Antibody Fv variants against a YCII-related domain protein

The target is a YCII-related domain-containing protein from Actinomycetes, possibly one domain of it. The site runs along a helix and takes in the loop that follows, with neighbouring helical and loop residues on its flanks.

Target sequence: MPFFAVHYTYSEATVPGRDTHRPRHRAWLADQLTAGALVTSGPYTDGSGALLLFRAESAEELRALLADDPFAREQLIDAVRIDEWLPVLGAFTD

Starting Fv: VH: QVQLVQSGAEVKKPGASVKVSCKAFGYTSTFYVSHWVRQAPGQGLEWVGWITSVDGRTRYAQKFQGRVTMTRDTSISTAYMELSRLRSDDTAVYYCARTYHYGGEKHMSWGQGTMVTVSS VL: DIQMTQSPSSVSASVGDRVTIACQASQYIDKILNWYQQRPGKAPQLLIYAASVLKSGVPSRFSGSGSGTDFTLTINSLQPEDFATYYCQQFFSLAVTFGGGTKLEIK

Co-folded model of the target and the binder:
């Protein structure tokens, strides 16, 4: 099952909304982690966005899953980029 | 909306095994977790374990390690829990539950429960 | 494993009363805590998730609060249909745990 790097882009304008909805967002992330779709996630330290590493059969399937992120539902993400990713060295290579 | 239907009640002797099934009907996602939770008569809820739909990865509560096996068949939307080396304190109602997200909201469906009675 | 301690184990209250149920985690769980309602003879139902988010269709008299290790479920203006047992449950770690339950009895 392929890996995908998902890049969220945030703006300053969405900080209050993201603060309000972060509990819902983190509950969604925790459920995707348990389900095995999410591998790991975290915000960039400068606040500009987040990295989410997923496993899915296709980018299309993953987009459908991401549409249910509370941040996506509340229109709190300025842009989403999805790149198929191949682990070569380190974790996830076996 | 997901509806979960479990297999019927079972009566077992100590040392036997039991396998409970949980079939899902309705809207299905490819990404879900099936939980198994038991409740002994007059007692609280006790988590037994979970299994993922995608790759069948499992986590079991420590007290069940070595005695429980969870499997699933995604082609018929069915999860299974098998508990071996049964003893009288395994007598309980066994629930399956499924978590999923739809419309930005968390949903959780529960089966009707399966009574497993272990008596000599 | 993360232990969930619920108090009280039971409570009797009258219709219209305000009831508060506490749940304490043995370690930090952020807000990744669910509350369930279980009526006698029925499967549990999800009431609140993410510590404070009410499920659709749950009456607004229910509320949840807390973060970290200390959480509360509050029922404002208790109704007869609220007679049930309430459980907290964490999902912060991969090993799920429930609180011991609080049985709510209406006087």
């Amino acid at each position: 099952m392929p890996f995908f790097a998902v890049h969220y882009t945030y703006s300053e304008a969405t900080v209050p909304g993201r603060d309000t909805h972060r509990p819902r967002h983190r509950a969604w992330l925790a459920d995707q982690l348990t389900a095995g779709a999410l591998v790991t996630s975290g915000p960039y330290t400068d606040g500009s966005g987040a990295l989410l590493l997923f496993r899915a059969e296709s980018a299309e399937e993953l987009r459908a899953l991401l549409a249910d992120d509370p941040f996506a539902r509340e229109q709190l993400i300025d842009a989403v980029r999805i790149d198929e990713w191949l682990p070569v060295l380190g974790a996830f290579t076996d | 909306q997901v509806q979960l239907v479990q297999s019927g009640a079972e009566v077992k002797k100590p040392g036997a095994s039991v396998k409970v099934s949980c079939k899902a009907f309705g809207y299905t996602s490819t990404f879900y977790v099936s939980h198994w939770v038991r409740q002994a008569p007059g007692q609280g809820l006790e988590w037994v374990g979970w299994i993922t739909s995608v790759d069948g990865r499992t986590r079991y509560a420590q007290k069940f390690q070595g005695r429980v096996t969870m499997t699933r068949d995604t082609s018929i939307s069915t999860a299974y829990m098998e508990l071996s080396r049964l003893r009288s304190d395994d007598t309980a109602v066994y629930y399956c539950a499924r978590t999923y997200h739809y419309g930005g909201e968390k949903h959780m469906s529960w089966g009707q429960g399966t009574m497993v009675t272990v008596s000599s | 494993d993360i232990q969930m301690t619920q108090s009280p184990s039971s409570v009797s209250a009258s219709v219209g009363d305000r009831v508060t149920i506490a749940c304490q985690a043995s370690q930090y769980i952020d807000k990744i805590l669910n509350w369930y309602q279980q009526r006698p003879g029925k499967a549990p139902q999800l009431l609140i998730y993410a510590a404070s988010v009410l499920k659709s269709g749950v009456p607004s008299r229910f509320s949840g609060s807390g973060s970290g290790t200390d959480f509360t479920l509050t029922i404002n203006s208790l109704q007869p249909e609220d007679f049930a047992t309430y459980y907290c449950q964490q999902f912060f770690s991969l090993a799920v745990t429930f609180g011991g339950g609080t049985k709510l009895e209406i006087k």

All structures here are predicted, and every outcome is computed from their interfaces rather than measured. H: and L: mark the binder's heavy and light chains, and target residues carry no prefix. Numbering is sequential along each chain, with no antibody scheme applied.

In the starting model, our first lead, CDR-H3 meets the helix at Arg24, Trp28 and Asp31 and reaches across to Asp68. The light chain lies along the same helix from Pro23 to Thr34, while CDR-H1 and CDR-H2 cover its far end around Ala35.

The variant with H:valine 54 to proline and H:histidine 101 to serine shows a large loss in predicted affinity. H:Val54 lay against Met1, while H:His101 rested on Trp28 and hydrogen-bonded to Asp31. The variant cannot be placed reliably on the target. Serine may be too short to replace the ring, or proline may distort CDR-H2.

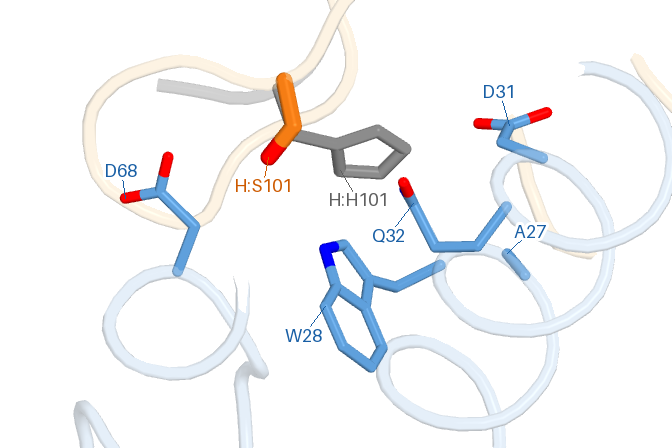
H:histidine 101 to serine near Trp28 and Asp31, with the old side chain gray, the new one orange and target residues blue. Only one of the repeated predictions is pictured each time, with dashes for its possible hydrogen bonds; the discussion ignores those that don't recur across predictions.

With H:valine 33 to leucine and H:lysine 106 to glutamate, predicted binding is severely impaired. H:Val33 touched Thr34 and Ala35, and H:Lys106 formed a salt bridge with Asp31. No dependable pose emerges. Repulsion between glutamate and Asp31 is a plausible cause, though the larger leucine could also contribute.

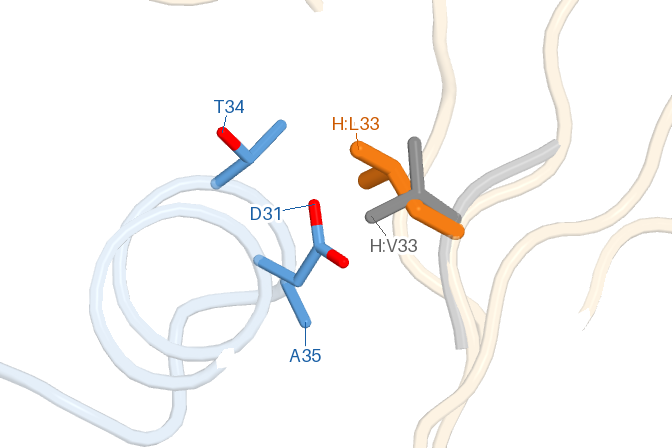
H:valine 33 to leucine beside Thr34 and Ala35, with the variant laid onto the earlier design's pose.

Next comes L:isoleucine 32 to leucine, and the computed outcome is a large improvement. Isoleucine reached only Ala30, whereas leucine lies across Arg26, Ala27 and Ala30. Moving the branch one carbon outward seems to fit this helix face better. L:Phe91 also gains Ala27 and L:Leu94 gains Thr34, while H:Phe31 leaves Glu61. This becomes the current lead.

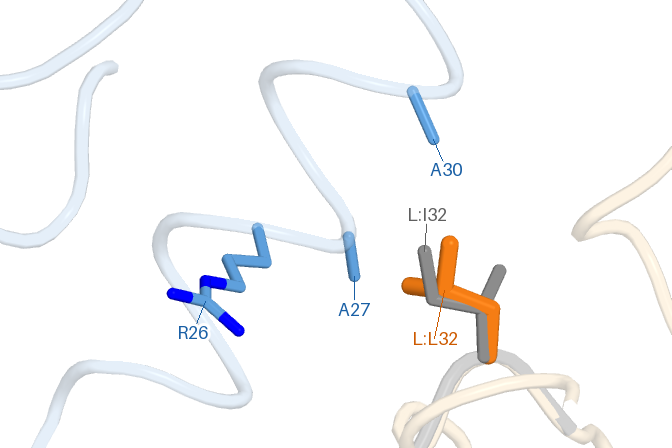
L:isoleucine 32 to leucine with Arg26, Ala27 and Ala30.

The complex bearing H:glycine 104 to asparagine and L:alanine 50 to isoleucine is predicted to be much looser than the current lead's. The glycine backbone bonded to Arg24, and the alanine sat against Pro23. Both mutations add bulk close to the target, so crowding is possible, but there is no trustworthy pose in which to check.

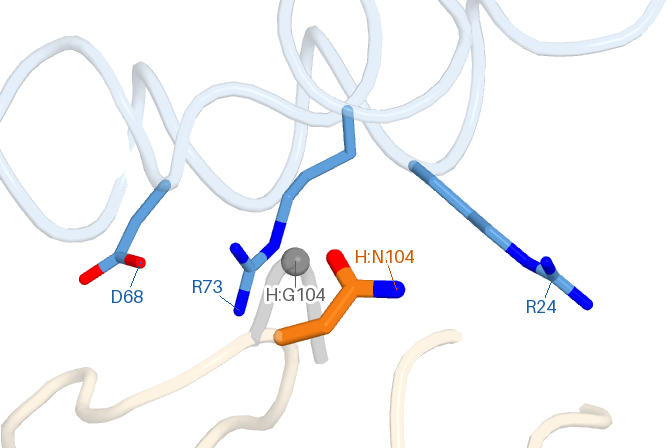
H:glycine 104 to asparagine with Arg24, Asp68 and Arg73.

The variant L:leucine 32 to phenylalanine gives essentially no change in predicted affinity. The ring keeps Arg26 and Ala30 but drops Ala27, its broader surface perhaps making up the difference. Leucine stays.

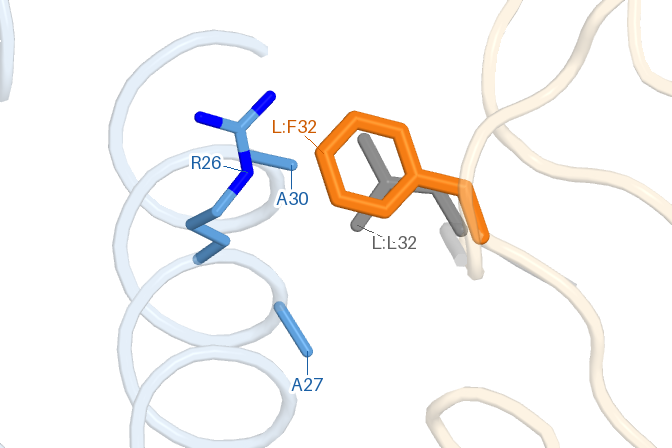
L:leucine 32 to phenylalanine with Arg26, Ala27 and Ala30.

Under H:tyrosine 102 to serine and H:glycine 103 to serine, modelled binding is badly impaired. The tyrosine only brushed Asp68, but the glycine backbone hydrogen-bonded to it. The new pose is uncertain. Glycine allows backbone angles that other residues resist, and the loop may need that freedom, although neither mutation is tested alone.

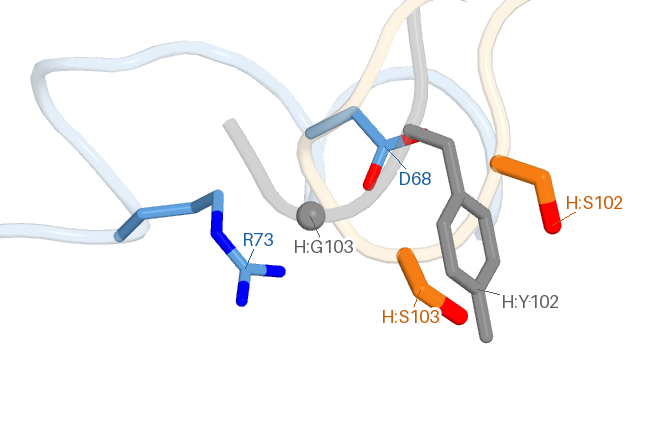
H:tyrosine 102 to serine and H:glycine 103 to serine near Asp68 and Arg73.

Changing H:valine 54 to tryptophan leaves computed binding about the same. The indole retains valine's contact with Met1 and extends to Arg55. Extra surface here apparently buys little, and the current lead keeps valine.

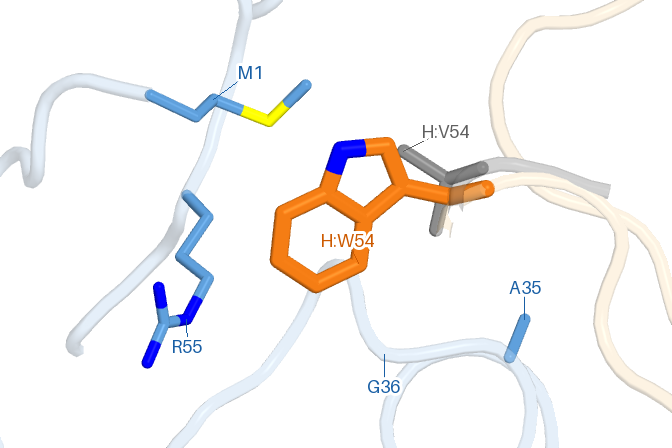
H:valine 54 to tryptophan with Met1 and Arg55.

With L:tyrosine 49 to histidine and L:valine 53 to aspartate, the complex is expected to be far looser. The framework tyrosine only grazed Arg24 and Ala27, whereas histidine bonds to Asp31. The aspartate keeps valine's contact with Arg24 and adds a salt bridge. Two heavy-chain contacts also appear, but L:Leu32 loses Arg26 and L:Ala50 loses Pro23. The new polar pairs may not repay that lost packing and the cost of shedding water.

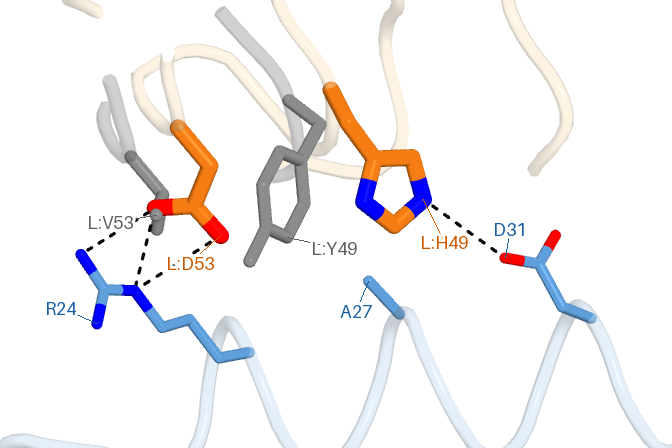
L:tyrosine 49 to histidine and L:valine 53 to aspartate with Arg24, Ala27 and Asp31.

The variant pairing H:tyrosine 32 to valine with H:tyrosine 102 to arginine shows a gain in predicted affinity. H:Val32 gives up a marginal contact with Ala35, and H:Arg102 merely skims Asp68, as the tyrosine did. The contacts do not explain the gain, though longer-range attraction between arginine and Asp68 is conceivable. Both mutations enter the current lead.

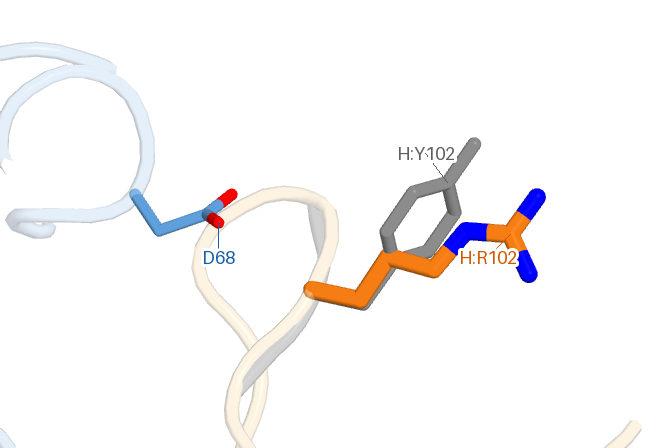
H:tyrosine 102 to arginine near Asp68.

Under H:threonine 52 to asparagine and L:leucine 94 to tyrosine, predicted binding is strongly impaired. Asparagine keeps the Ala35 contact and adds a bond to the Thr34 backbone, while tyrosine rests on Thr34 as leucine did. H:Phe31, however, trades Met1, Ala35 and Gly36, which it covers in the current lead, for Glu61. That shift may outweigh the new bond.

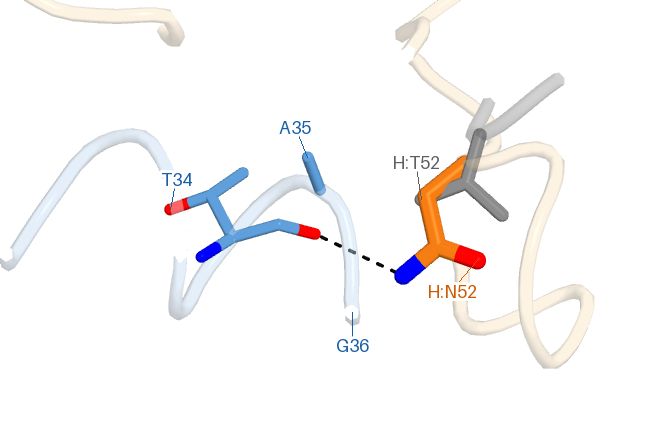
H:threonine 52 to asparagine with Thr34, Ala35 and Gly36.

The binder next takes H:histidine 101 to tyrosine and L:lysine 31 to threonine, and the computed result is an improvement. Tyrosine preserves histidine's contacts with Trp28 and Asp31, including the bond to Asp31. It also reaches Asp68 and hydrogen-bonds to the backbone of Ala27 and Trp28, while H:Gly103 gains a backbone bond to Arg73. L:Thr31 touches Pro23 as lysine did. The visible changes centre on the tyrosine, but the pair is not separated, and both join the current lead.

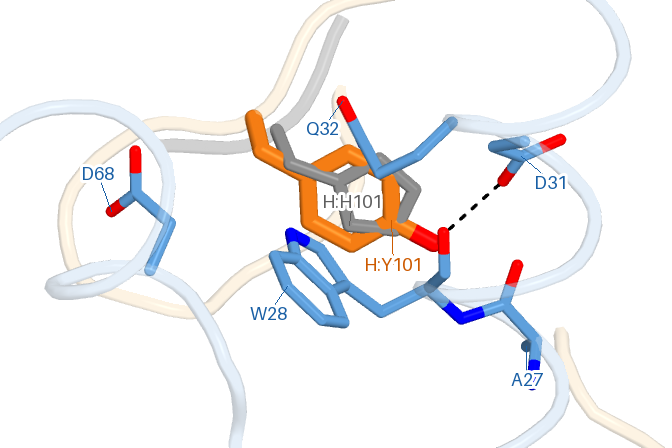
H:histidine 101 to tyrosine with Ala27, Trp28, Asp31 and Asp68.

The complex carrying H:glycine 104 to glutamine and L:leucine 32 to methionine is predicted to be much looser. Methionine covers the same residues as leucine. Glutamine keeps glycine's backbone bond to Asp68 and engages Ala67 and Arg73, but loses Arg24. H:Tyr101 also loses its bonds to the helix backbone, and H:Gly103 its bond to Asp68, suggesting that the added side chain unseats the loop.

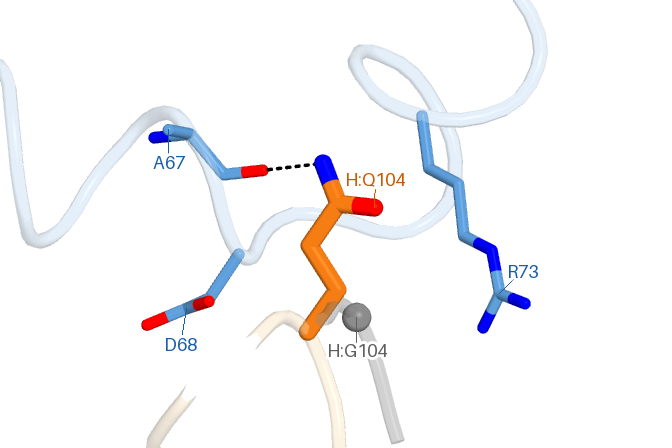
H:glycine 104 to glutamine with Ala67, Asp68 and Arg73.

The variant H:tyrosine 101 to lysine shows a large loss in computed affinity. Lysine still lies against Trp28 and Asp68 but makes none of tyrosine's hydrogen bonds, and it forms no salt bridge with either nearby aspartate. H:Gly103 lets go of Asp68, and H:Gly104 of Arg24. This single mutation suggests that shape and hydrogen bonding matter more here than complementary charge.

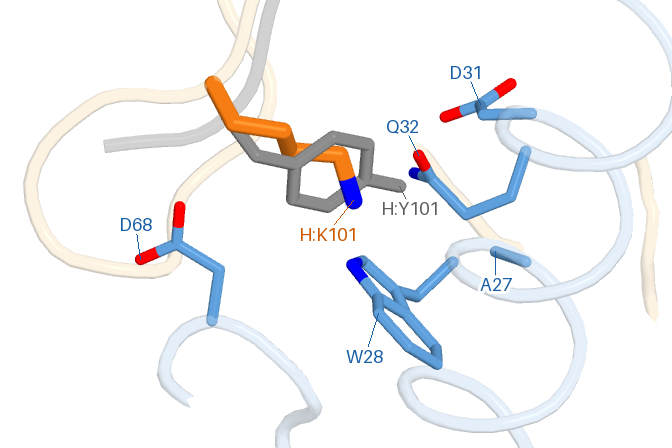
H:tyrosine 101 to lysine with Trp28, Asp31 and Asp68.

With H:threonine 30 to phenylalanine and H:glycine 104 to asparagine, modelled binding is impaired. Phenylalanine exchanges a hydrogen bond to Glu61 for contact with Glu57. Asparagine keeps glycine's backbone bonds and adds others to the backbone of Asp68 and Asp69. Meanwhile H:Phe31 loses Ala56 and Leu65, and H:Tyr101 its bond to Ala27, so each mutation may be disturbing a useful neighbour.

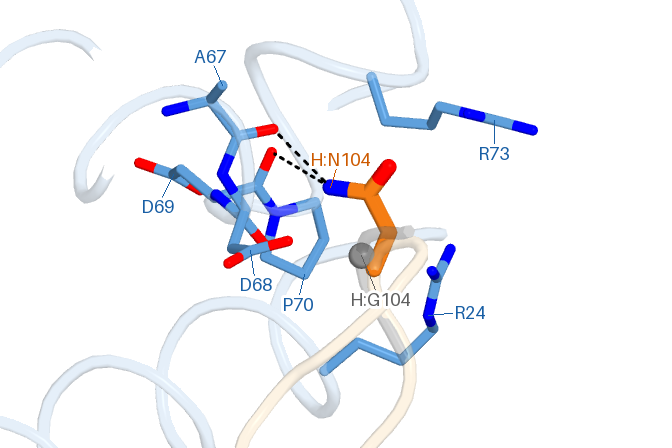
H:glycine 104 to asparagine with Arg24, Asp68, Asp69 and Arg73.

Mutating H:arginine 57 to leucine and H:glycine 104 to arginine brings a decline in predicted binding. Leucine forfeits the bond to the Thr34 backbone and finds no steady partner. H:Arg104 loses glycine's bonds and sits against Arg73, where like charges probably repel. H:Gly103 loses both its bonds too, and a new salt bridge from H:Asp55 to Arg55 apparently cannot compensate.

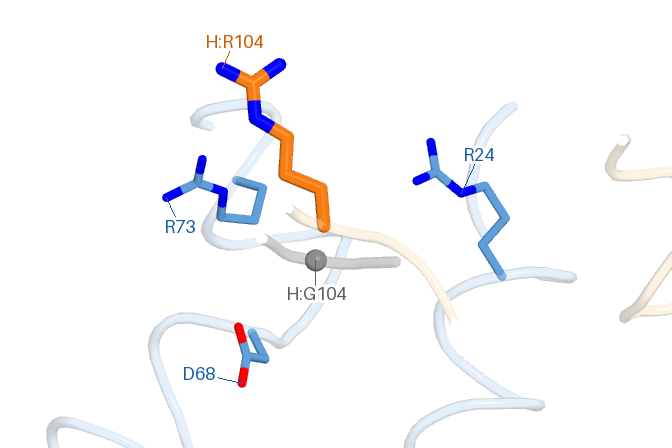
H:glycine 104 to arginine with Arg24, Asp68 and Arg73.

With H:threonine 52 to tyrosine alone, the complex is expected to be far looser. Threonine simply touched Ala35, whereas tyrosine also bonds to its backbone and covers Gly36. Yet H:Phe31 again swaps Met1, Ala35 and Gly36 for Glu61, just as in the H:Asn52 variant. The repetition suggests that larger residues here displace the phenylalanine.

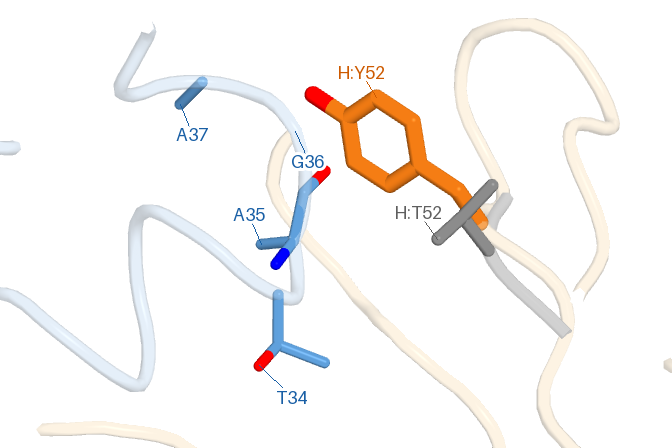
H:threonine 52 to tyrosine with Thr34, Ala35 and Gly36.

The variant with H:tyrosine 101 to asparagine and L:phenylalanine 91 to valine shows a loss in predicted affinity. Asparagine holds Trp28 and the Asp31 bond but lacks tyrosine's reach to Asp68 and the helix backbone. Valine scarcely meets Ala30, where phenylalanine covered both Ala27 and Ala30. Either shortening could account for the loss.

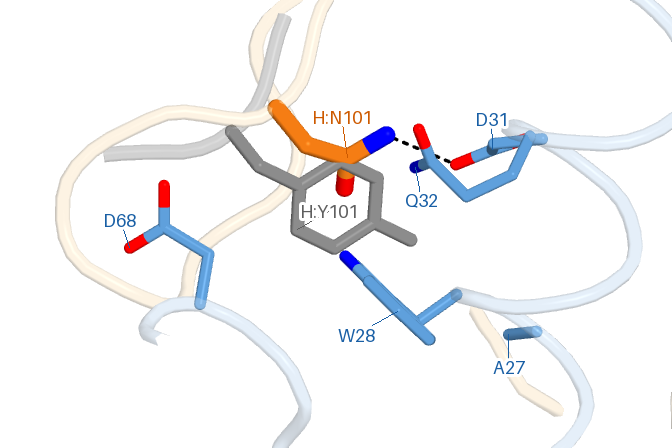
H:tyrosine 101 to asparagine with Ala27, Trp28, Asp31 and Asp68.

The best design overall carries H:Val32, H:Tyr101, H:Arg102, L:Thr31 and L:Leu32. It is predicted to bind far better than the start, with a confidently modelled interface.

Final Fv: VH: QVQLVQSGAEVKKPGASVKVSCKAFGYTSTFVVSHWVRQAPGQGLEWVGWITSVDGRTRYAQKFQGRVTMTRDTSISTAYMELSRLRSDDTAVYYCARTYYRGGEKHMSWGQGTMVTVSS VL: DIQMTQSPSSVSASVGDRVTIACQASQYIDTLLNWYQQRPGKAPQLLIYAASVLKSGVPSRFSGSGSGTDFTLTINSLQPEDFATYYCQQFFSLAVTFGGGTKLEIK

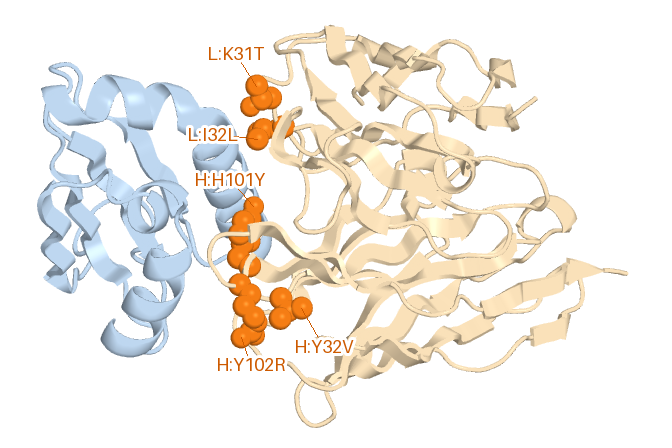
The final complex, with the target pale blue, the binder pale orange and side chains that differ from the start as orange spheres.

The predictions favor a binder that covers the helix face at Ala27 and Ala30 with hydrophobic side chains: leucine or phenylalanine rather than isoleucine at L:32, alongside L:Phe91. Among Trp28, Asp31 and Asp68, they favor a ring that can also hydrogen-bond, as H:Tyr101 does, with H:Lys106 pairing with Asp31. Glycine appears safest at H:103 and H:104, where the backbone meets Arg24, Asp68 and Arg73, though every replacement came with a second mutation. At the helix end, the models prefer a small H:Thr52 that leaves H:Phe31 spread over Met1, Ala35 and Gly36. They argue against bulk at H:52, lysine at H:101 and, less directly, like charges beside Asp31 or Arg73. Throughout, a new hydrogen bond or salt bridge looks a poor trade when it costs neighbouring residues their contacts.